Questions on an antibody Fv and a Se/S carrier protein-like domain

The target is a putative Se/S carrier protein-like domain-containing protein from Clostridiaceae.

Target sequence: MSQQGFYVVVFDSTHHAISAEKQLKKEKIAFNVIPTPREITASCGLSIKFNAEVLGTVQKVVEQENIAVKGVYIIEKLHDRKRVTQVS

Starting antibody Fv, with heavy chain (HC) and light chain (LC) each numbered sequentially: VH: EVQLVQSGAEVKKPGASVKVSCKASGYTITDSFMYWVRQAPGQGLEWIGEIAPKTGKTNFNEKFKSRATLTVDTSTSTAYLELSSLRSEDTAVYYCARGLTFDYWGQGTLVTVSS VL: DIQMTQSPSSLSASVGDRVTITCKASQNIYANLAWFQQKPGKAPKGLIYSAKKLESGVPSRFSGSGSGTDFTLTISSLQPEDFATYYCQQHNPNSITFGQGTKVEIK

A model of the two together, with the target as the first chain:
């Protein structure tokens, strides 16, 4: 089945958000930095957006590099609203 | 330029241990995961394990988990693989490789295990 | 564990031939597949990562395609330096497996 949304990893620490961006870039993982979606309460206004293809790899990187995250969420576009579901 | 330079060939008896080094230059060793792979003579490539040098966290192929130890000394920019309880089937060339894409490889270290 | 099966195990080809090597994963690995070239006595060299992205310095005659379980490495016009053994590799979290290799020999 094709993916109908995107994933975002969200932080409460700017330090950890920056560390995640740097490490993912060095490992050639496809991602974008975006403003934290308004539906998600977080202390850090930056989040990392990525596709399902790299979900497991992103989780591995943040876990093994001791990068603290608030959570990983899937964001799906419904007819007239977004659905935000925490997946870890 | 990125280089991974490994220690020299080793000859060991069954039951012994071996420790292979991999010295990194041309980048900061904590910037990438380090992987270990081996290749028995005339055979294909086999993943042993990986280490995140910044944290020391490791992940192993289950086949090697009980016998392999991965470490990094950041002060010397050197990664190490130690393999214990050696058997003749552990005879292989052992490689270190950098990053999730394996973009740079060491030259290989031949470990020969014979009685 | 994810098994990677390459086809063929070996092939003979002439300079200028189009060469196709396939790799099949035992389960969905998305595009998390790399291709490596290895010459005798040398360490492997990366050719393609993420199924289709060329590593720096790799000639454009190499291309990769596929996603999910079925992947292909193509050499559009074989050159003398391309006679080697080729390996696919999957990198799903906490697991790395290589295909058994495909030896490309001169005819």
């Amino acid at each position: 089945m094709s993916q109908q949304g995107f994933y975002v990893v969200v932080f409460d620490s700017t330090h950890h958000a920056i560390s995640a961006e740097k490490q993912l870039k060095k490992e050639k993982i496809a991602f974008n930095v975006i403003p934290t979606p308004r539906e998600i309460t977080a202390s850090c206004g930056l989040s990392i957006k990525f596709n399902a293809e790299v979900l497991g790899t992103v989780q591995k990187v943040v876990e093994q590099e001791n990068i603290a995250v608030k959570g990983v969420y899937i964001i799906e576009k419904l007819h007239d609203r977004k659905r935000v579901t925490q997946v870890s | 330029e990125v280089q991974l330079v490994q220690s020299g060939a080793e000859v060991k008896k069954p039951g012994a241990s071996v420790k292979v080094s991999c010295k990194a230059s041309g980048y900061t060793i904590t910037d990438s995961f380090m992987y270990w792979v081996r290749q028995a003579p005339g055979q294909g490539l086999e993943w042993i394990g990986e280490i995140a040098p910044k944290t020391g966290k490791t992940n192993f192929n289950e086949k090697f988990k009980s016998r392999a130890t991965l470490t990094v000394d950041t002060s010397t920019s050197t990664a190490y693989l130690e393999l214990s309880s050696l058997r003749s089937e552990d005879t292989a060339v052992y490689y270190c490789a950098r990053g999730l894409t394996f973009d740079y490889w060491g030259q290989g270290t031949l470990v020969t295990v014979s009685s | 564990d994810i098994q990677m099966t390459q086809s063929p195990s070996s092939l003979s080809a002439s300079v200028g031939d189009r060469v196709t090597i396939t790799c099949k994963a035992s389960q969905n690995i998305y595009a998390n597949l790399a291709w490596f070239q290895q010459k005798p006595g040398k360490a492997p060299k990366g050719l393609i990562y993420s199924a289709k992205k060329l590593e720096s310095g790799v000639p454009s005659r190499f291309s990769g395609s596929g996603s999910g379980t079925d992947f292909t490495l193509t050499i559009s016009s074989l050159q003398p330096e391309d006679f080697a053994t080729y390996y696919c590799q999957q990198h799903n979290p906490n697991s790395i497996t290589f295909g058994q290799g495909t030896k490309v020999e001169i005819k």

Every structure and every binding effect described here is computed; none has been measured.

Explain how the paired substitutions LC Ala31→Gly and LC Asn94→Tyr change binding to the target, taking the starting design as the reference. They are predicted to boost it, and this mutant becomes the new reference. Residue 94 lies in CDR-L3, where Asn94 makes only marginal contact with target Lys60. Tyr94 packs against Lys60 and hydrogen-bonds to target Glu63. Residue 31, in CDR-L1, stays at the fringe of target Glu53 either way. A plausible reason for the gain is that Tyr offers a broad aromatic ring plus a polar hydroxyl, although the two substitutions are not tested apart.

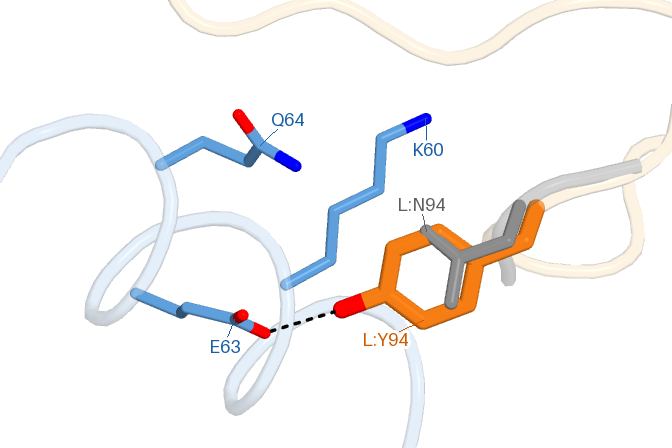
Close-up of LC Asn94→Tyr, old side chain gray and new one orange, with target residues Lys60, Glu63 and Gln64 in blue. In every panel, a dashed line is a polar contact in that particular model; only those that persist from model to model count as bonds in the text.

Does HC Leu100→Ala leave binding intact? No, the model expects a severe loss, so the reference stays as it was. Leu100 sits in CDR-H3, where its side chain packs on target Glu27 and Ile29 while its backbone hydrogen-bonds to Glu27. For the Ala100 mutant the model finds no reliable placement on the target, so its contacts cannot be read. Because this substitution is made alone, the predicted loss belongs to it. Ala probably has too little nonpolar surface to replace what Leu buries.

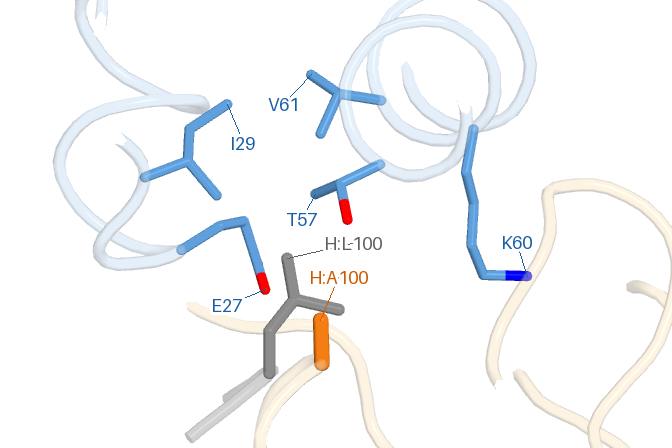
Close-up of HC Leu100→Ala with target residues Glu27, Ile29, Thr57, Lys60 and Val61.

Would you be able to tell whether combining LC Glu55→Ile with LC Tyr94→Leu damages the interface between this binder and the target? Yes, binding is predicted to suffer greatly, and the reference is kept. In the reference, Glu55 of CDR-L2 forms a salt bridge with target Lys28, and Tyr94 of CDR-L3 packs on Lys60 and hydrogen-bonds to Glu63. The mutant's pose is too uncertain to show what replaces these contacts. Neither Ile nor Leu can form a salt bridge or a side-chain hydrogen bond, which likely contributes, but the pair does not reveal which substitution matters more.

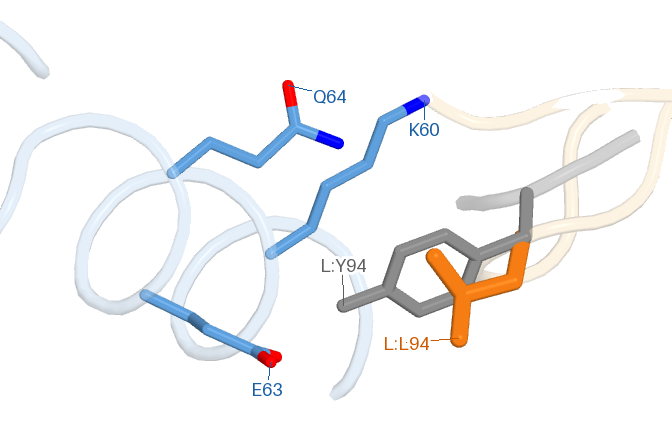
Close-up of LC Tyr94→Leu with target residues Lys60, Glu63 and Gln64.

If we make HC Ser32→Ile, do we lose affinity? No, the prediction is a large gain, and this mutant becomes the reference. In CDR-H1, Ser32 only grazes target Gln23 and Glu27, whereas Ile32 packs on Lys26 and Glu27. Neighbouring HC Phe33 also gains packing on Glu27. There are costs: HC Asp31 loses its backbone hydrogen bond to Gln23, HC Tyr35 its hydrogen bond to Lys60, and LC Pro93 its packing on Thr57. The likeliest reason for the gain is Ile's larger nonpolar side chain, which can cover the carbon-rich portions of Lys26 and Glu27. This substitution stands alone, so the predicted benefit is its own.

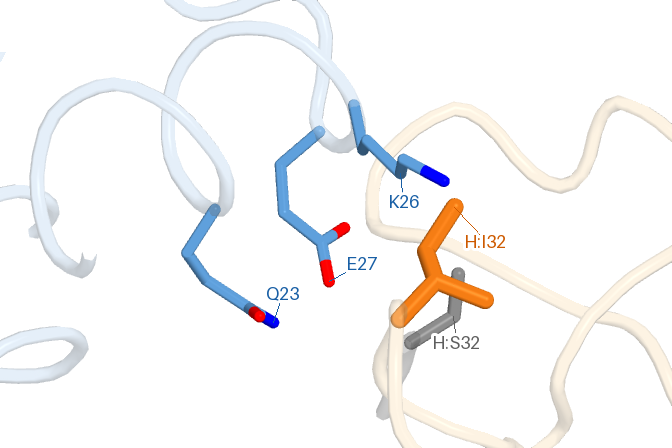
Close-up of HC Ser32→Ile with target residues Gln23, Lys26 and Glu27.

Report the expected binding outcome of HC Ala52→Ser together with HC Leu100→Ile, relative to the reference. It is likely improved, and the double mutant becomes the reference. In CDR-H2, Ala52 packs on target Gln64, while Ser52 instead hydrogen-bonds to Glu65. In CDR-H3, Ile100 keeps everything Leu100 has: the backbone hydrogen bond to Glu27 and the packing on Glu27 and Ile29. Elsewhere, HC Tyr35 hydrogen-bonds to Lys60 and HC Asp103 packs on Lys28. Ser's small polar hydroxyl may help beside Glu65, but the gain cannot be divided between the two substitutions.

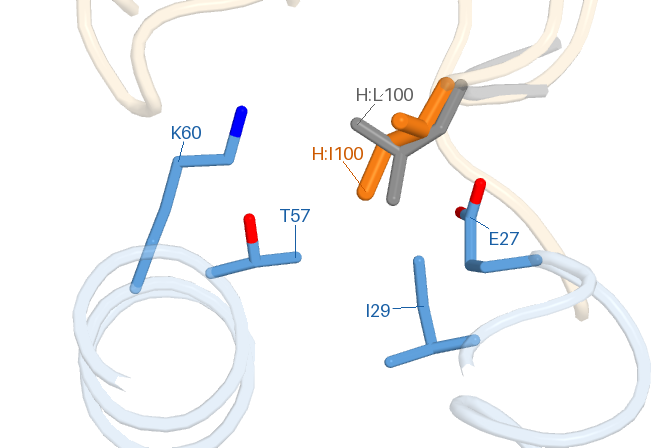
Close-up of HC Leu100→Ile with target residues Glu27, Ile29, Thr57 and Lys60.

Explain how HC Ile32→Gly with HC Thr55→Met changes binding to the target. It is predicted to erode binding severely, so the mutant is set aside. In CDR-H1, Ile32 packs on target Lys26 and Glu27, while Gly32 hardly reaches Glu27. In CDR-H2, the Thr55 side chain hydrogen-bonds to the backbone of Gln64; Met55 loses that bond but packs on Gln64, Glu65 and Asn66. HC Ser52 gains a hydrogen bond to the Gln64 backbone, yet HC Phe33 loses packing on Glu65, HC Glu50 loses packing on Lys60, and HC Lys57 loses its hydrogen bond to Asn66. Gly has no side chain to pack with, a likely part of the problem, though Met55 may share the blame.

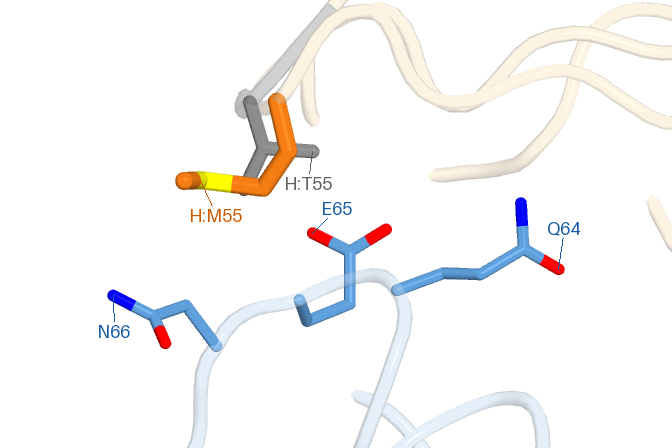
Close-up of HC Thr55→Met with target residues Gln64, Glu65 and Asn66.

Does HC Phe33→Leu plus HC Asn59→Asp leave binding intact? Yes, essentially so by prediction, and with no improvement the reference is retained. In CDR-H1, Phe33 packs on target Glu27, Lys60, Val61, Gln64 and Glu65; Leu33 packs only on Glu27. Both keep the backbone hydrogen bond to Glu27. In CDR-H2, Asn59 sits loosely near Gln64, while Asp59 forms a salt bridge with Lys60. That opposite-charge pairing may offset the lost packing, as may new contacts from HC Asp31, Glu50 and Ser52, but hydrogen bonds to Lys60 from HC Tyr35 and LC His91 disappear. The even outcome could therefore hide a loss and a gain.

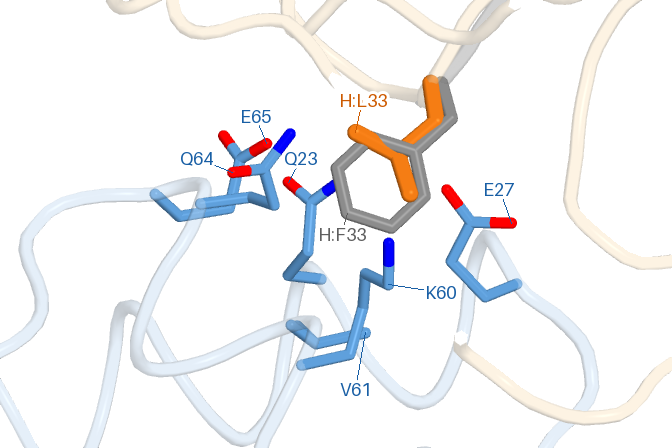
Close-up of HC Phe33→Leu with target residues Gln23, Glu27, Lys60, Val61, Gln64 and Glu65.

Would you be able to tell whether LC Pro93→His with LC Tyr94→Asn damages the interface? Yes, binding likely suffers, and the reference does not change. Both residues are in CDR-L3. Pro93 packs on target Gly56, Thr57 and Lys60 and makes a backbone hydrogen bond to Lys60; His93 retains only the packing on Gly56. Tyr94 packs on Lys60 and hydrogen-bonds to Glu63, whereas Asn94 holds no lasting contact. Asn is polar but much smaller than Tyr, which may be why it fails to engage here. The separate shares of the two substitutions remain unknown.

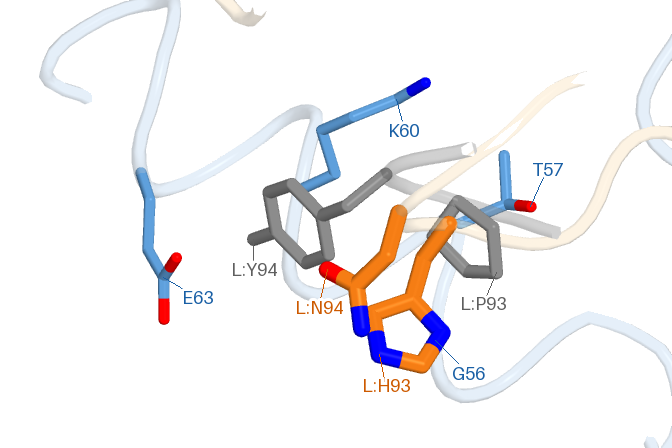
Close-up of LC Pro93→His and LC Tyr94→Asn with target residues Gly56, Thr57, Lys60 and Glu63.

If we make HC Ile32→Phe and HC Thr55→Leu, do we lose affinity? Yes, predicted affinity falls steeply, and the reference stands. Phe32 still packs on target Lys26 but no longer on Glu27. Leu55 keeps Thr55's packing on Glu65 and Asn66 but loses the hydrogen bond to the Gln64 backbone, as expected of a side chain with no polar group. Next door, HC Phe33 gives up packing on Glu27, Val61 and Glu65, while HC Asp31 gains a backbone hydrogen bond to Gln23. Either substitution could be driving the loss.

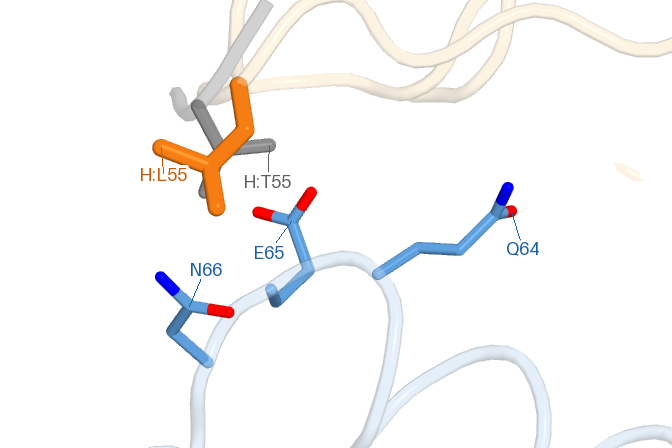
Close-up of HC Thr55→Leu with target residues Gln64, Glu65 and Asn66.

Report the expected binding outcome of HC Glu50→Gly with HC Ser52→Tyr, relative to the reference. It is likely far weaker, so the mutant is not adopted. Both positions are in CDR-H2. Glu50 packs on target Lys60 and forms a salt bridge with it, while Ser52 hydrogen-bonds to Glu65. The mutant has no dependable modelled pose from which to read new contacts. Gly certainly removes the negative charge that pairs with Lys60, and this probably hurts, but the bulky Tyr52 is an equally open suspect.

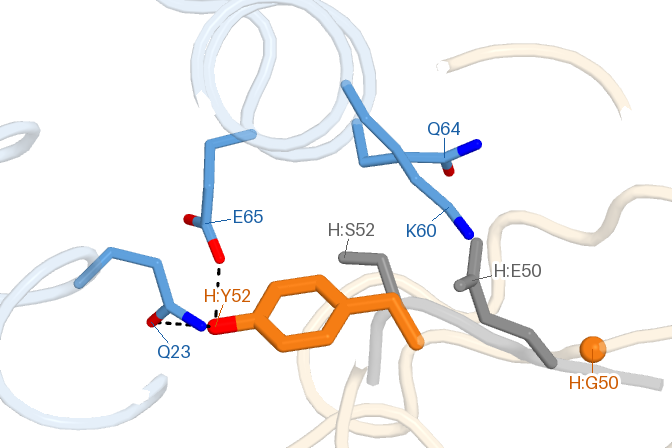
Close-up of HC Ser52→Tyr and HC Glu50→Gly with target residues Gln23, Lys60, Gln64 and Glu65.

Explain how LC Gly31→Pro with LC Tyr94→Val changes binding to the target. It is predicted to erode binding, and the reference carries on. In CDR-L1, Pro31 packs on target Glu53, which Gly31 scarcely meets. In CDR-L3, Val94 loses Tyr94's packing on Lys60 and hydrogen bond to Glu63. HC Asp31 gains packing on Lys22, but packing is lost between HC Glu50 and Lys60, HC Ile100 and Ile29, and LC Tyr30 and Glu53. Val is smaller than Tyr and cannot hydrogen-bond through its side chain, a likely contributor, though Pro31 cannot be cleared.

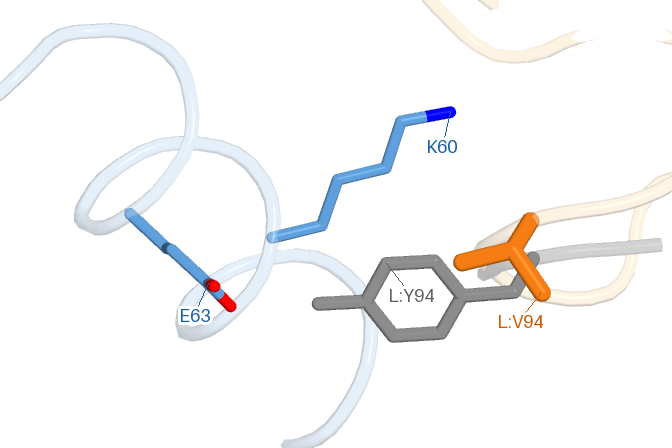
Close-up of LC Tyr94→Val with target residues Lys60 and Glu63.

Does HC Gly99→Pro with LC Tyr49→Met leave binding intact? No, a severe loss is predicted, and the reference remains. Gly99, in CDR-H3, lies at the margin of target Glu27, next to the important residue 100. Tyr49, a light-chain framework residue, packs on Lys28. The mutant cannot be placed with confidence, and the reference contacts alone do not explain so large a drop. Pro is more rigid than Gly, so a disturbed loop is possible, but the pair leaves the cause open.

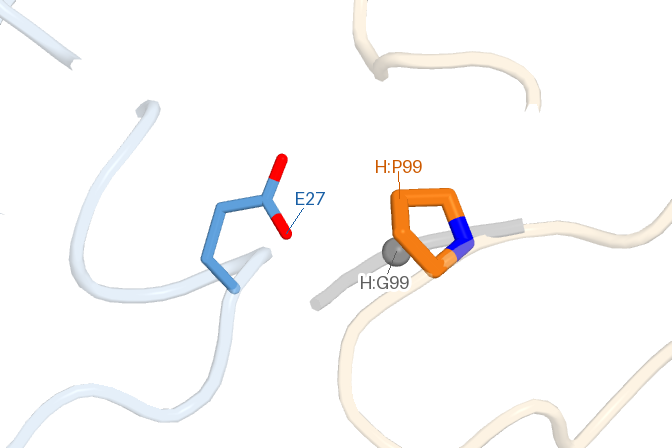
Close-up of HC Gly99→Pro, the mutant laid onto the earlier design's pose, with target residue Glu27.

Would you be able to tell whether HC Asp31→Leu damages the interface? It likely does not; binding is predicted to hold, without a gain that would displace the reference. In CDR-H1, Asp31 forms a salt bridge with target Lys22 and packs on Lys26. Leu31 gives up the salt bridge, as an uncharged side chain must, but keeps the packing on Lys26. HC Glu50 also loses its packing on Lys60. Tested alone, this substitution suggests that the charge at position 31 contributes little overall.

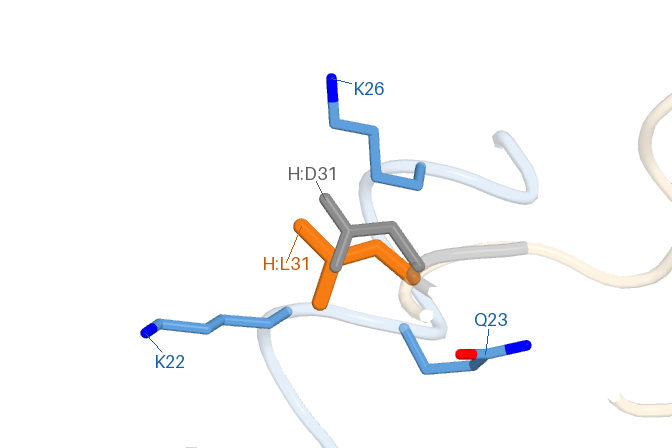
Close-up of HC Asp31→Leu with target residues Lys22, Gln23 and Lys26.

If we make HC Ser52→Tyr and LC Pro93→His, do we lose affinity? Yes, the predicted fall is large, and the reference is unchanged. Ser52 hydrogen-bonds to target Glu65, and Pro93 packs on Gly56, Thr57 and Lys60 with a backbone hydrogen bond to Lys60. No trustworthy pose shows what Tyr52 and His93 do instead. Tyr is far larger than Ser and may not fit in its place. That remains an inference, since His93 changes at the same time.

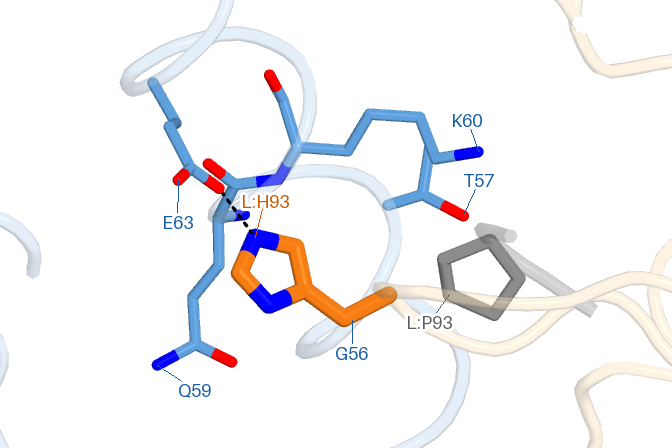
Close-up of LC Pro93→His with target residues Gly56, Thr57, Gln59, Lys60 and Glu63.

Report the expected binding outcome of HC Phe33→Asp with LC Tyr49→Phe, relative to the reference. It is likely greatly impaired, and the reference holds. Phe33 packs on target Glu27, Lys60, Val61, Gln64 and Glu65, and LC Tyr49 packs on Lys28. The mutant's pose is unreliable, so its own contacts are unknown. Asp is small and charged, a poor substitute for a nonpolar ring, and this probably matters; Phe49 could contribute too.

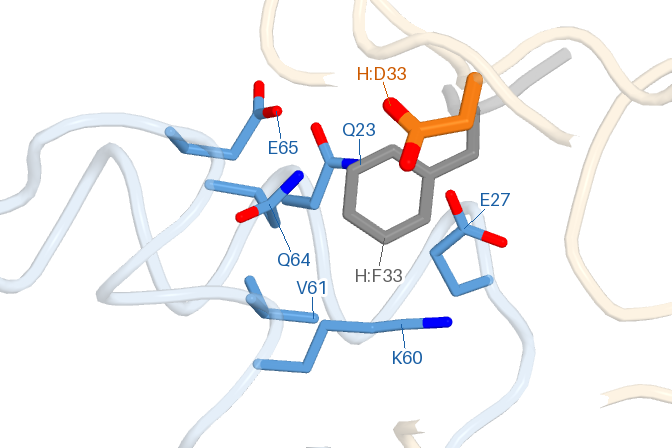
Close-up of HC Phe33→Asp, the mutant laid onto the earlier design's pose, with target residues Gln23, Glu27, Lys60, Val61, Gln64 and Glu65.

The best design overall is therefore the reference set by HC Ala52→Ser with HC Leu100→Ile. It also carries HC Ser32→Ile, LC Ala31→Gly and LC Asn94→Tyr, and is predicted to bind far better than the starting design.

Final design, HC and LC: VH: EVQLVQSGAEVKKPGASVKVSCKASGYTITDIFMYWVRQAPGQGLEWIGEISPKTGKTNFNEKFKSRATLTVDTSTSTAYLELSSLRSEDTAVYYCARGITFDYWGQGTLVTVSS VL: DIQMTQSPSSLSASVGDRVTITCKASQNIYGNLAWFQQKPGKAPKGLIYSAKKLESGVPSRFSGSGSGTDFTLTISSLQPEDFATYYCQQHNPYSITFGQGTKVEIK

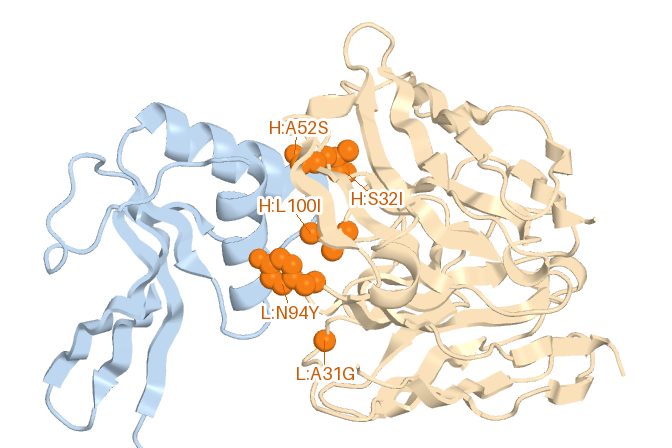
The whole final complex, target pale blue and binder pale orange, with side chains that differ from the start shown as orange spheres.

What does this target want from a binder? The predictions favor nonpolar side chains from the heavy chain around target Glu27. HC100 wants a sizeable aliphatic residue, Leu or Ile, and not Ala. HC32 favors Ile over Ser; Gly and Phe both appear in much weaker mutants, but always alongside a change at HC55. HC33 seems to accept Phe or Leu, while Asp is best avoided, with the caveat that each was tested in a pair.

The target's lysines favor acidic partners at HC50 and HC103, facing Lys60 and Lys28, and at LC55, also facing Lys28. The evidence is indirect: HC103 was never varied, and the other two changed only in pairs. Not every charge counts, since HC31 tolerates Leu. At HC52 a small Ser looks suitable, whereas Tyr occurs in two severely weakened pairs. Keeping Thr at HC55 preserves a hydrogen bond that Met and Leu lose.

On the light chain, Tyr at LC94 is the favored choice for reaching both Lys60 and Glu63; Leu, Asn and Val all accompany losses. Pro at LC93 and Tyr at LC49 are prudent to keep, because every pair that replaces either is predicted to bind less well, though none isolates the cause.